# Editing a minibinder against a YCII-related protein

Target, a YCII-related domain-containing protein from Tessaracoccus: MPKYLISMYGPTAPDPTRDEGKDVEAHDAYGQQITTEGILRFACAVVDPDATVTLGNTHDHAADAEPKSSLVGVYVIEIDSMDEALAVAQRNPINEQGGYLEVREIEA

Starting binder, 86 residues: LRLITEEDAARKYREVSGREDAAEILRELLNFFRRNFGINRIEFLENNKGDVYVKLRSPKLVIMFAVEEIPAMMRFKRKYERIFGR

Folding the sequences together gives this model.
Amino acid sequence: MPKYLISMYGPTAPDPTRDEGKDVEAHDAYGQQITTEGILRFACAVVDPDATVTLGNTHDHAADAEPKSSLVGVYVIEIDSMDEALAVAQRNPINEQGGYLEVREIEA
Amino acid sequence: LRLITEEDAARKYREVSGREDAAEILRELLNFFRRNFGINRIEFLENNKGDVYVKLRSPKLVIMFAVEEIPAMMRFKRKYERIFGR
């Protein structure tokens, strides 16, 4: 059965119109749901995405960079197909909270 | 999710792997994460279907994995030790 890595990226800036407490509750509910479904294999949350250090061949710019989405977590699910993995990812509340996801099949 | 003990998690890993040394393997893996990743809190969790998870916390990172993934974590450990000598 294939495994899928789902990378979570947060919004570029806080949205003051959103209720942060409700957003956290939605994330907790989603996490409980996929764990109870028995498909979750691994999860990792980044505690302080703003402390991220970028290395490698990056452009060296003098001007301040535009705000960018930060990786806030990853998780791995085991499920029958990419279509099913996408359906699981679309339930992630981050999609309604100004973030986005990347879904990749990975080696078992 | 409910809290269980390290012994309970090792028992589940023994059940799914068939290994008599399951507890020793789990302990070795936890010590590796403590040594190399600043892990300062470890929890073991079970859902209502009997799936068992290991949850590792540091100030900067939270990791959780099903005990069926212990072999993959051990492969990561061996690769890490080869590269960094520890």

The site comprised a target strand, R41 to V46, and the neighbouring helix and loops. Binder V62, M64 and A66, in its third strand, formed backbone hydrogen bonds with target A45, A43 and R41. Binder I63, F65 and M73 lay against target F42, while L1, N47 and Y53 met target T35, and E69 formed a salt bridge with target K3.

All structures and effects reported here were computed, not measured. Each trial edited the best binder so far, called the working design, and was compared with it.

## The flanking loops and adjoining strands

In trial 1, K49Q, K60N and I63L plausibly weakened predicted binding. Both lysines had only grazed the target, whereas I63 had rested on target F42. The variant could not be placed reliably, leaving the responsible edit unknown.

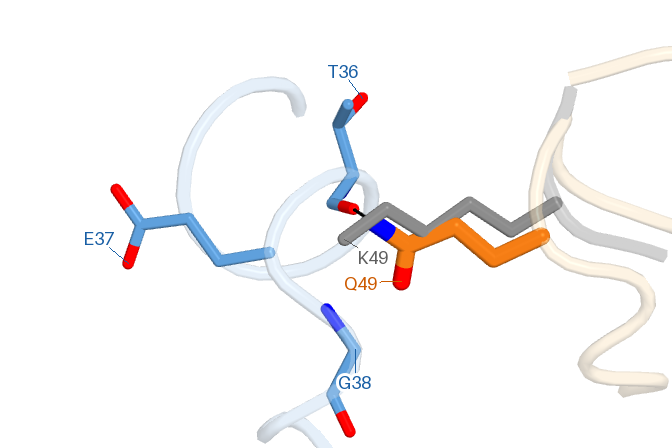
K49Q beside target T36, E37 and G38, with the old side chain gray, the new one orange and target residues blue. In every panel, a dashed line is a polar contact in that particular model; the text goes by what most predictions agree on, which may be fewer bonds.

For Y53A, K60H and L61V in trial 2, the model expected binding to fall. K60 and L61 had made only marginal contact, but alanine removed the ring that had packed against target T35. That was a possible cause, although no dependable complex emerged to inspect.

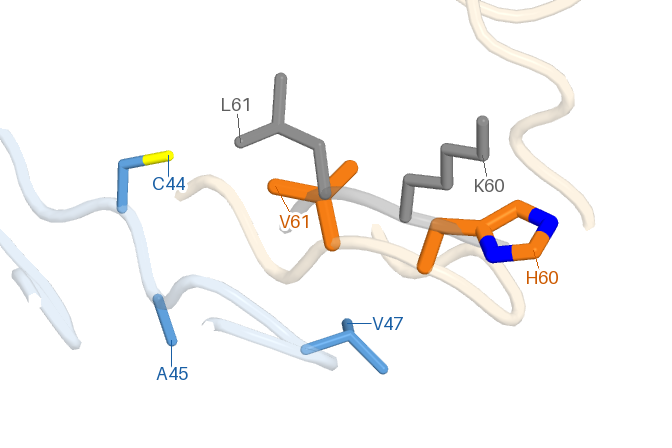
L61V and K60H with target C44, A45 and V47.

Trial 3, P59Q, gave a predicted affinity similar to that of the working design. Glutamine, like proline, just brushed target V47 from its loop. Binder Y53 gained packing against target L40, to no evident benefit.

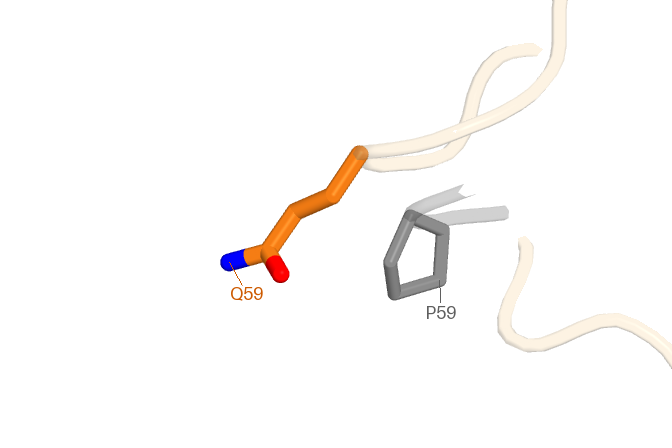
P59Q, with no target residue near enough to draw.

With P59D in trial 4, modelled binding stayed about level. Aspartate kept the same faint contact with target V47, so a negative charge seemed tolerable here.

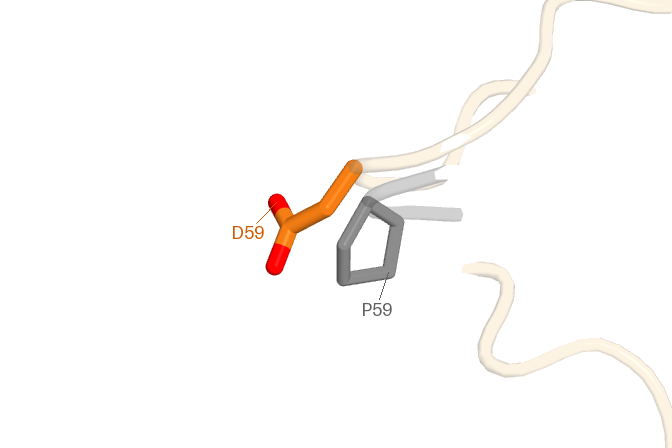
P59D, with no target residue within drawing range.

The computed outlook for P59A in trial 5 was neutral. Alanine also skimmed target V47, suggesting that this position was too peripheral for these side chains to matter. None of the three substitutions was kept.

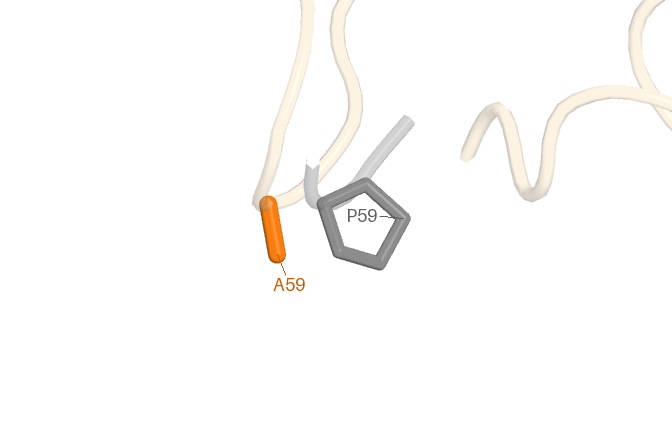
P59A, shown without target residues because none lay close enough.

Trial 6 combined K49E, D51E and P59A, which appeared to hurt predicted binding. The binding geometry became uncertain. Since P59A alone had been neutral, suspicion fell on the other two edits, both beside the target loop at G38. K49E in particular reversed a charge near target E37 and may have introduced repulsion.

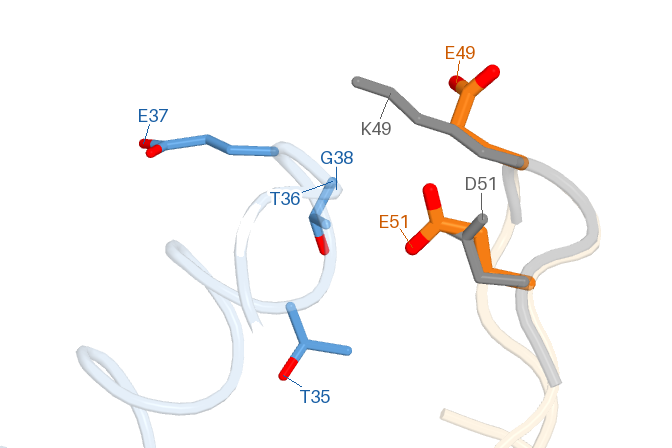
K49E and D51E with target T35, T36, E37 and G38.

## The central strand and the target helix

With Y53L and F65D in trial 7, the binder was predicted to bind worse. The edits removed aromatic rings from target T35 and F42, respectively, and no reliable arrangement was found. Aspartate is a poor partner for a nonpolar ring, but either edit could have been responsible.

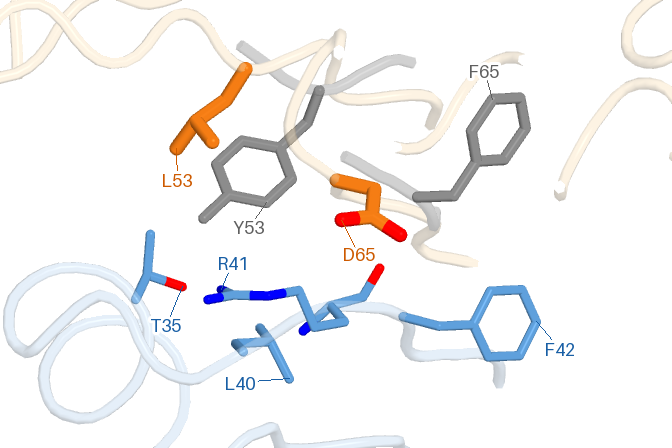
Y53L and F65D with target T35, L40, R41 and F42.

For M64H in trial 8, binding was expected to rise. Histidine retained methionine's backbone hydrogen bond with target A43 and added packing against T35 and L40, while binder L1 gained contact with target Q32. The compact ring may have fitted between the target's strand and helix better than a flexible chain. M64H entered the working design.

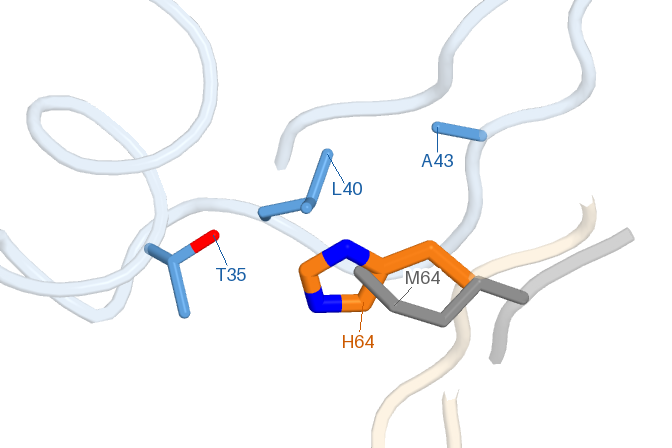
M64H with target T35, L40 and A43.

Trial 9, N47S with Y53W, had a far lower predicted affinity. In the working design, binder N47 hydrogen-bonded to the backbone of target T35 and T36, and Y53 bonded to that of T35 while packing on T35 and L40. Serine is shorter than asparagine, and tryptophan is bulkier than tyrosine and lacks its hydroxyl. Either could have disrupted this network, though the variant gave no trustworthy complex.

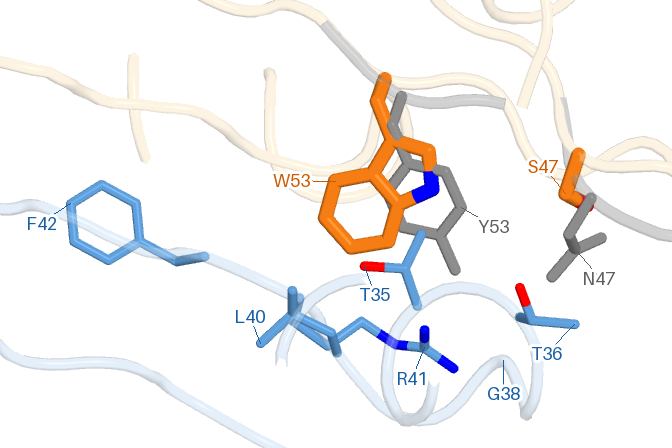
Y53W and N47S with target T35, T36, G38 and L40 to F42.

With L1R, Y53N and M73A in trial 10, modelled binding fell sharply. Three packing side chains were replaced at once: L1 against target Q32 and T35, Y53 against T35 and L40, and M73 against F42. Lost nonpolar surface was a reasonable explanation, but the binder's position was left unresolved.

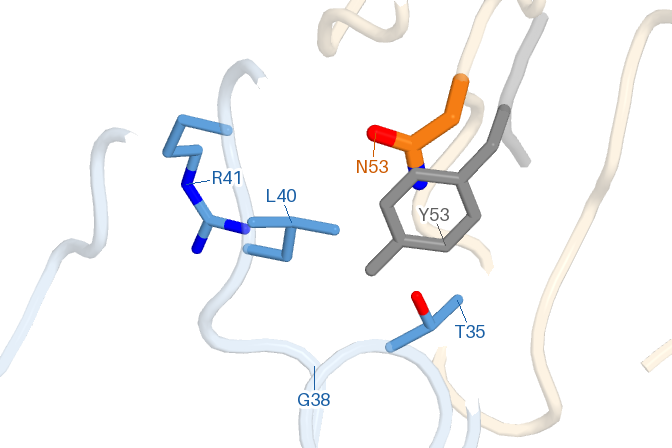
Y53N with target T35, G38, L40 and R41.

## Side chains along the paired strands

The computed outlook for V62I and I63F in trial 11 was positive. I62 kept valine's backbone bond with target A45 and added packing on A45 and V47. F63 still covered target F42 and now reached C44, and binder L61 settled against target V46. The larger side chains apparently covered more of this nonpolar stretch. Both edits were carried forward.

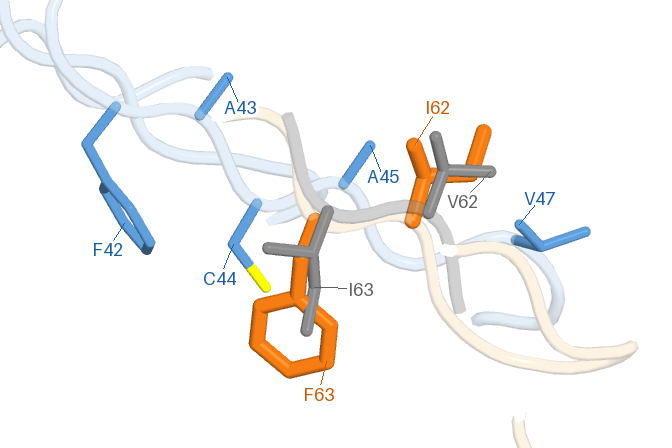
V62I and I63F with target F42 to A45 and V47.

Trial 12, the reversion I62V, appeared to hurt predicted binding severely. The backbone bond with target A45 survived, but the packing on A45 and V47 disappeared. This isolated isoleucine's extra carbon as important, at least with F63 present.

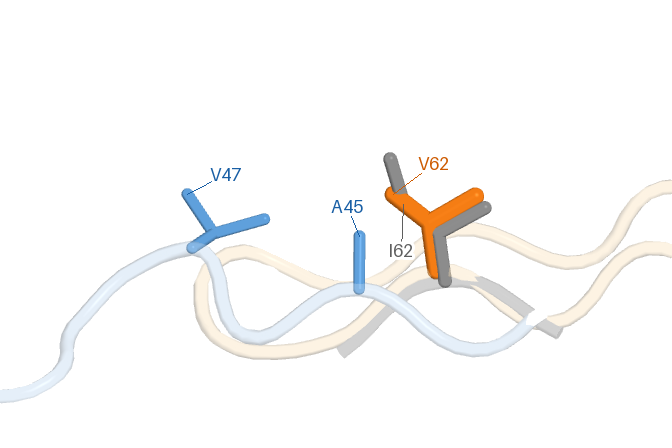
I62V with target A45 and V47.

With P59R, I62L and E69A in trial 13, predicted binding was much worse. Arginine, like proline, scarcely reached target V47. L62 kept the backbone bond but lost isoleucine's packing, suggesting that shape mattered as well as size, and binder L61 lost contact with target V46. A69 gave up the salt bridges that E69 had been making with both target K3 and R41. The individual costs could not be separated.

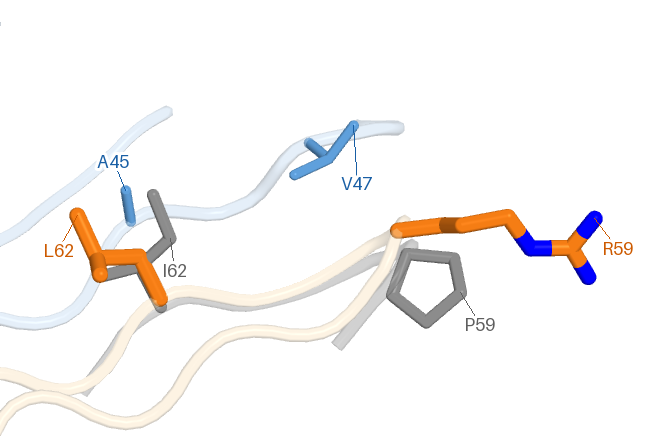
I62L and P59R with target A45 and V47.

## Polar contacts and the interface margins

For N47T, D51Y and E69Q in trial 14, the model expected a steep fall in binding. Threonine shortened the side chain bonded to target T35 and T36, tyrosine added bulk where D51 had grazed G38, and glutamine removed the charge facing K3 and R41. Without a credible complex, each remained a possible cause.

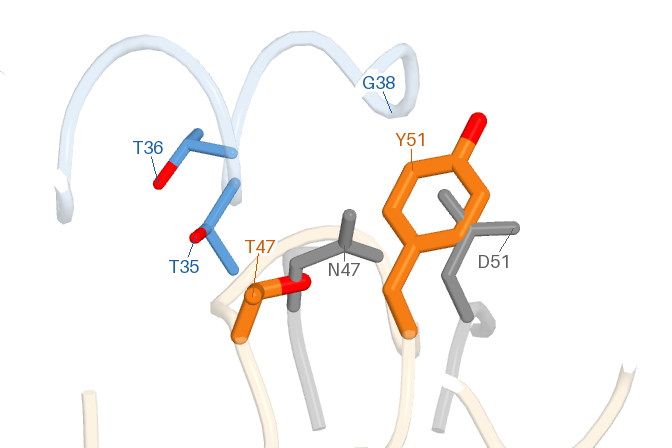
N47T and D51Y with target T35, T36 and G38.

Trial 15, K49L, lowered the predicted affinity. Binder K49 had by then acquired a hydrogen bond to the backbone of target E37, whereas leucine only brushed T36, E37 and G38. Leucine's side chain cannot donate a hydrogen bond, which probably explained the loss.

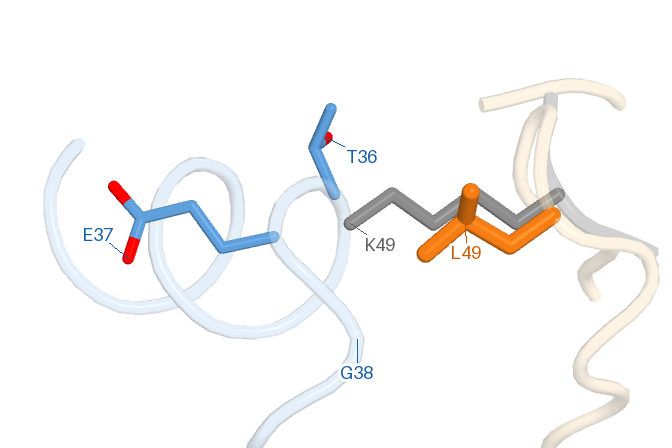
K49L with target T36, E37 and G38.

With N47Y, K60R and E69N in trial 16, modelled binding dropped greatly. R60 preserved lysine's backbone bond with target V47. Y47 packed on target T35 but lost asparagine's hydrogen bonds, and N69 touched target R41 without either salt bridge. Binder L1 lost its packing and K49 its bond to target E37. New contacts from binder Y53 to the target L40 backbone and from L61 to target C44 evidently did not compensate.

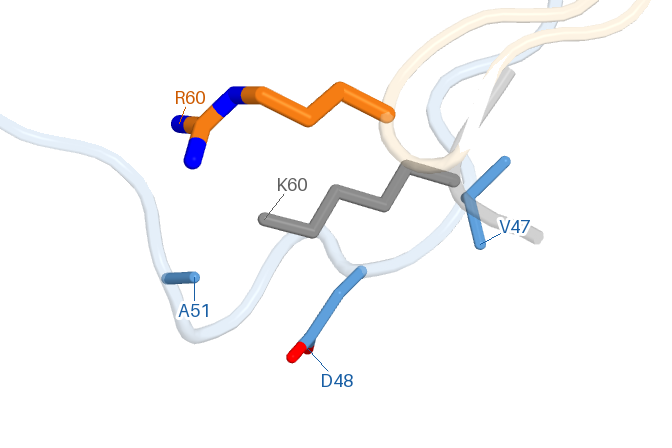
K60R with target V47, D48 and A51.

For V54I, P59K and A66I in trial 17, the computed outlook was favorable. Position 54 had no consistent target contact before or after. K59 grazed target D48 as well as V47, and I66 retained alanine's backbone bond and packing with target R41. Binder Y53 moved its hydrogen bond from the backbone of target T35 to that of L40. These small shifts did not clearly explain the gain, and no edit could be credited alone. All three were kept.

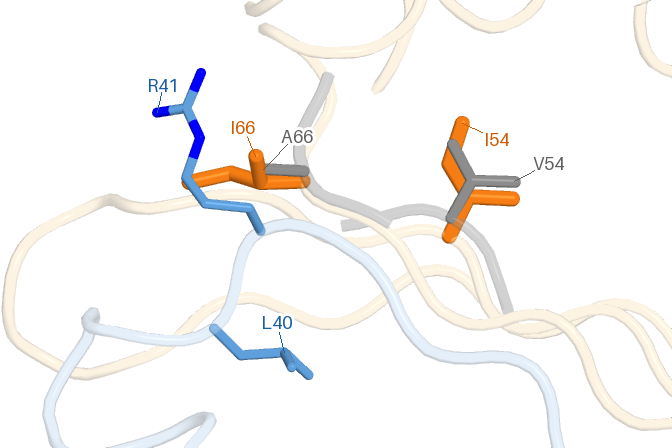
A66I and V54I with target L40 and R41.

## The resulting interface

The trial 17 variant was the best overall, with a confidently modelled interface and far better predicted binding than the start. It carried V54I, P59K, V62I, I63F, M64H and A66I.

Final binder: LRLITEEDAARKYREVSGREDAAEILRELLNFFRRNFGINRIEFLENNKGDVYIKLRSKKLIFHFIVEEIPAMMRFKRKYERIFGR

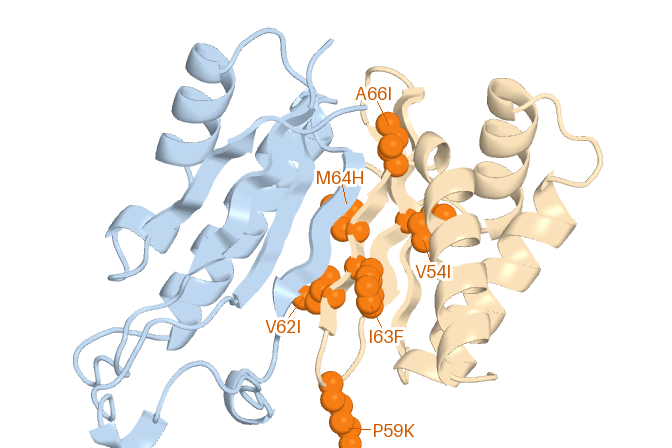
The final complex, with the target pale blue, the binder pale orange and the changed side chains as orange spheres.

The predictions favored a binder strand pairing through positions 60, 62, 64 and 66 with the backbone of target V47, A45, A43 and R41, reinforced by close side-chain packing. Single edits supported isoleucine at 62, against target V47, histidine at 64, against T35 and L40, and lysine at 49, bonded to E37.

Other preferences rested on combined edits and were less certain. They included nonpolar cover for target F42 from binder F63, F65 and M73, and the asparagine at 47 and tyrosine at 53 that hydrogen-bonded to the target backbone around T35 and L40. Glutamate at 69 complemented target K3 and R41. Position 59 tolerated varied side chains.

The predictions argued against shortening I62 or replacing K49 with leucine. More tentatively, they disfavored leucine at 62, an acid at 49 or 65, substitution of N47 or Y53, and loss of the negative charge at 69.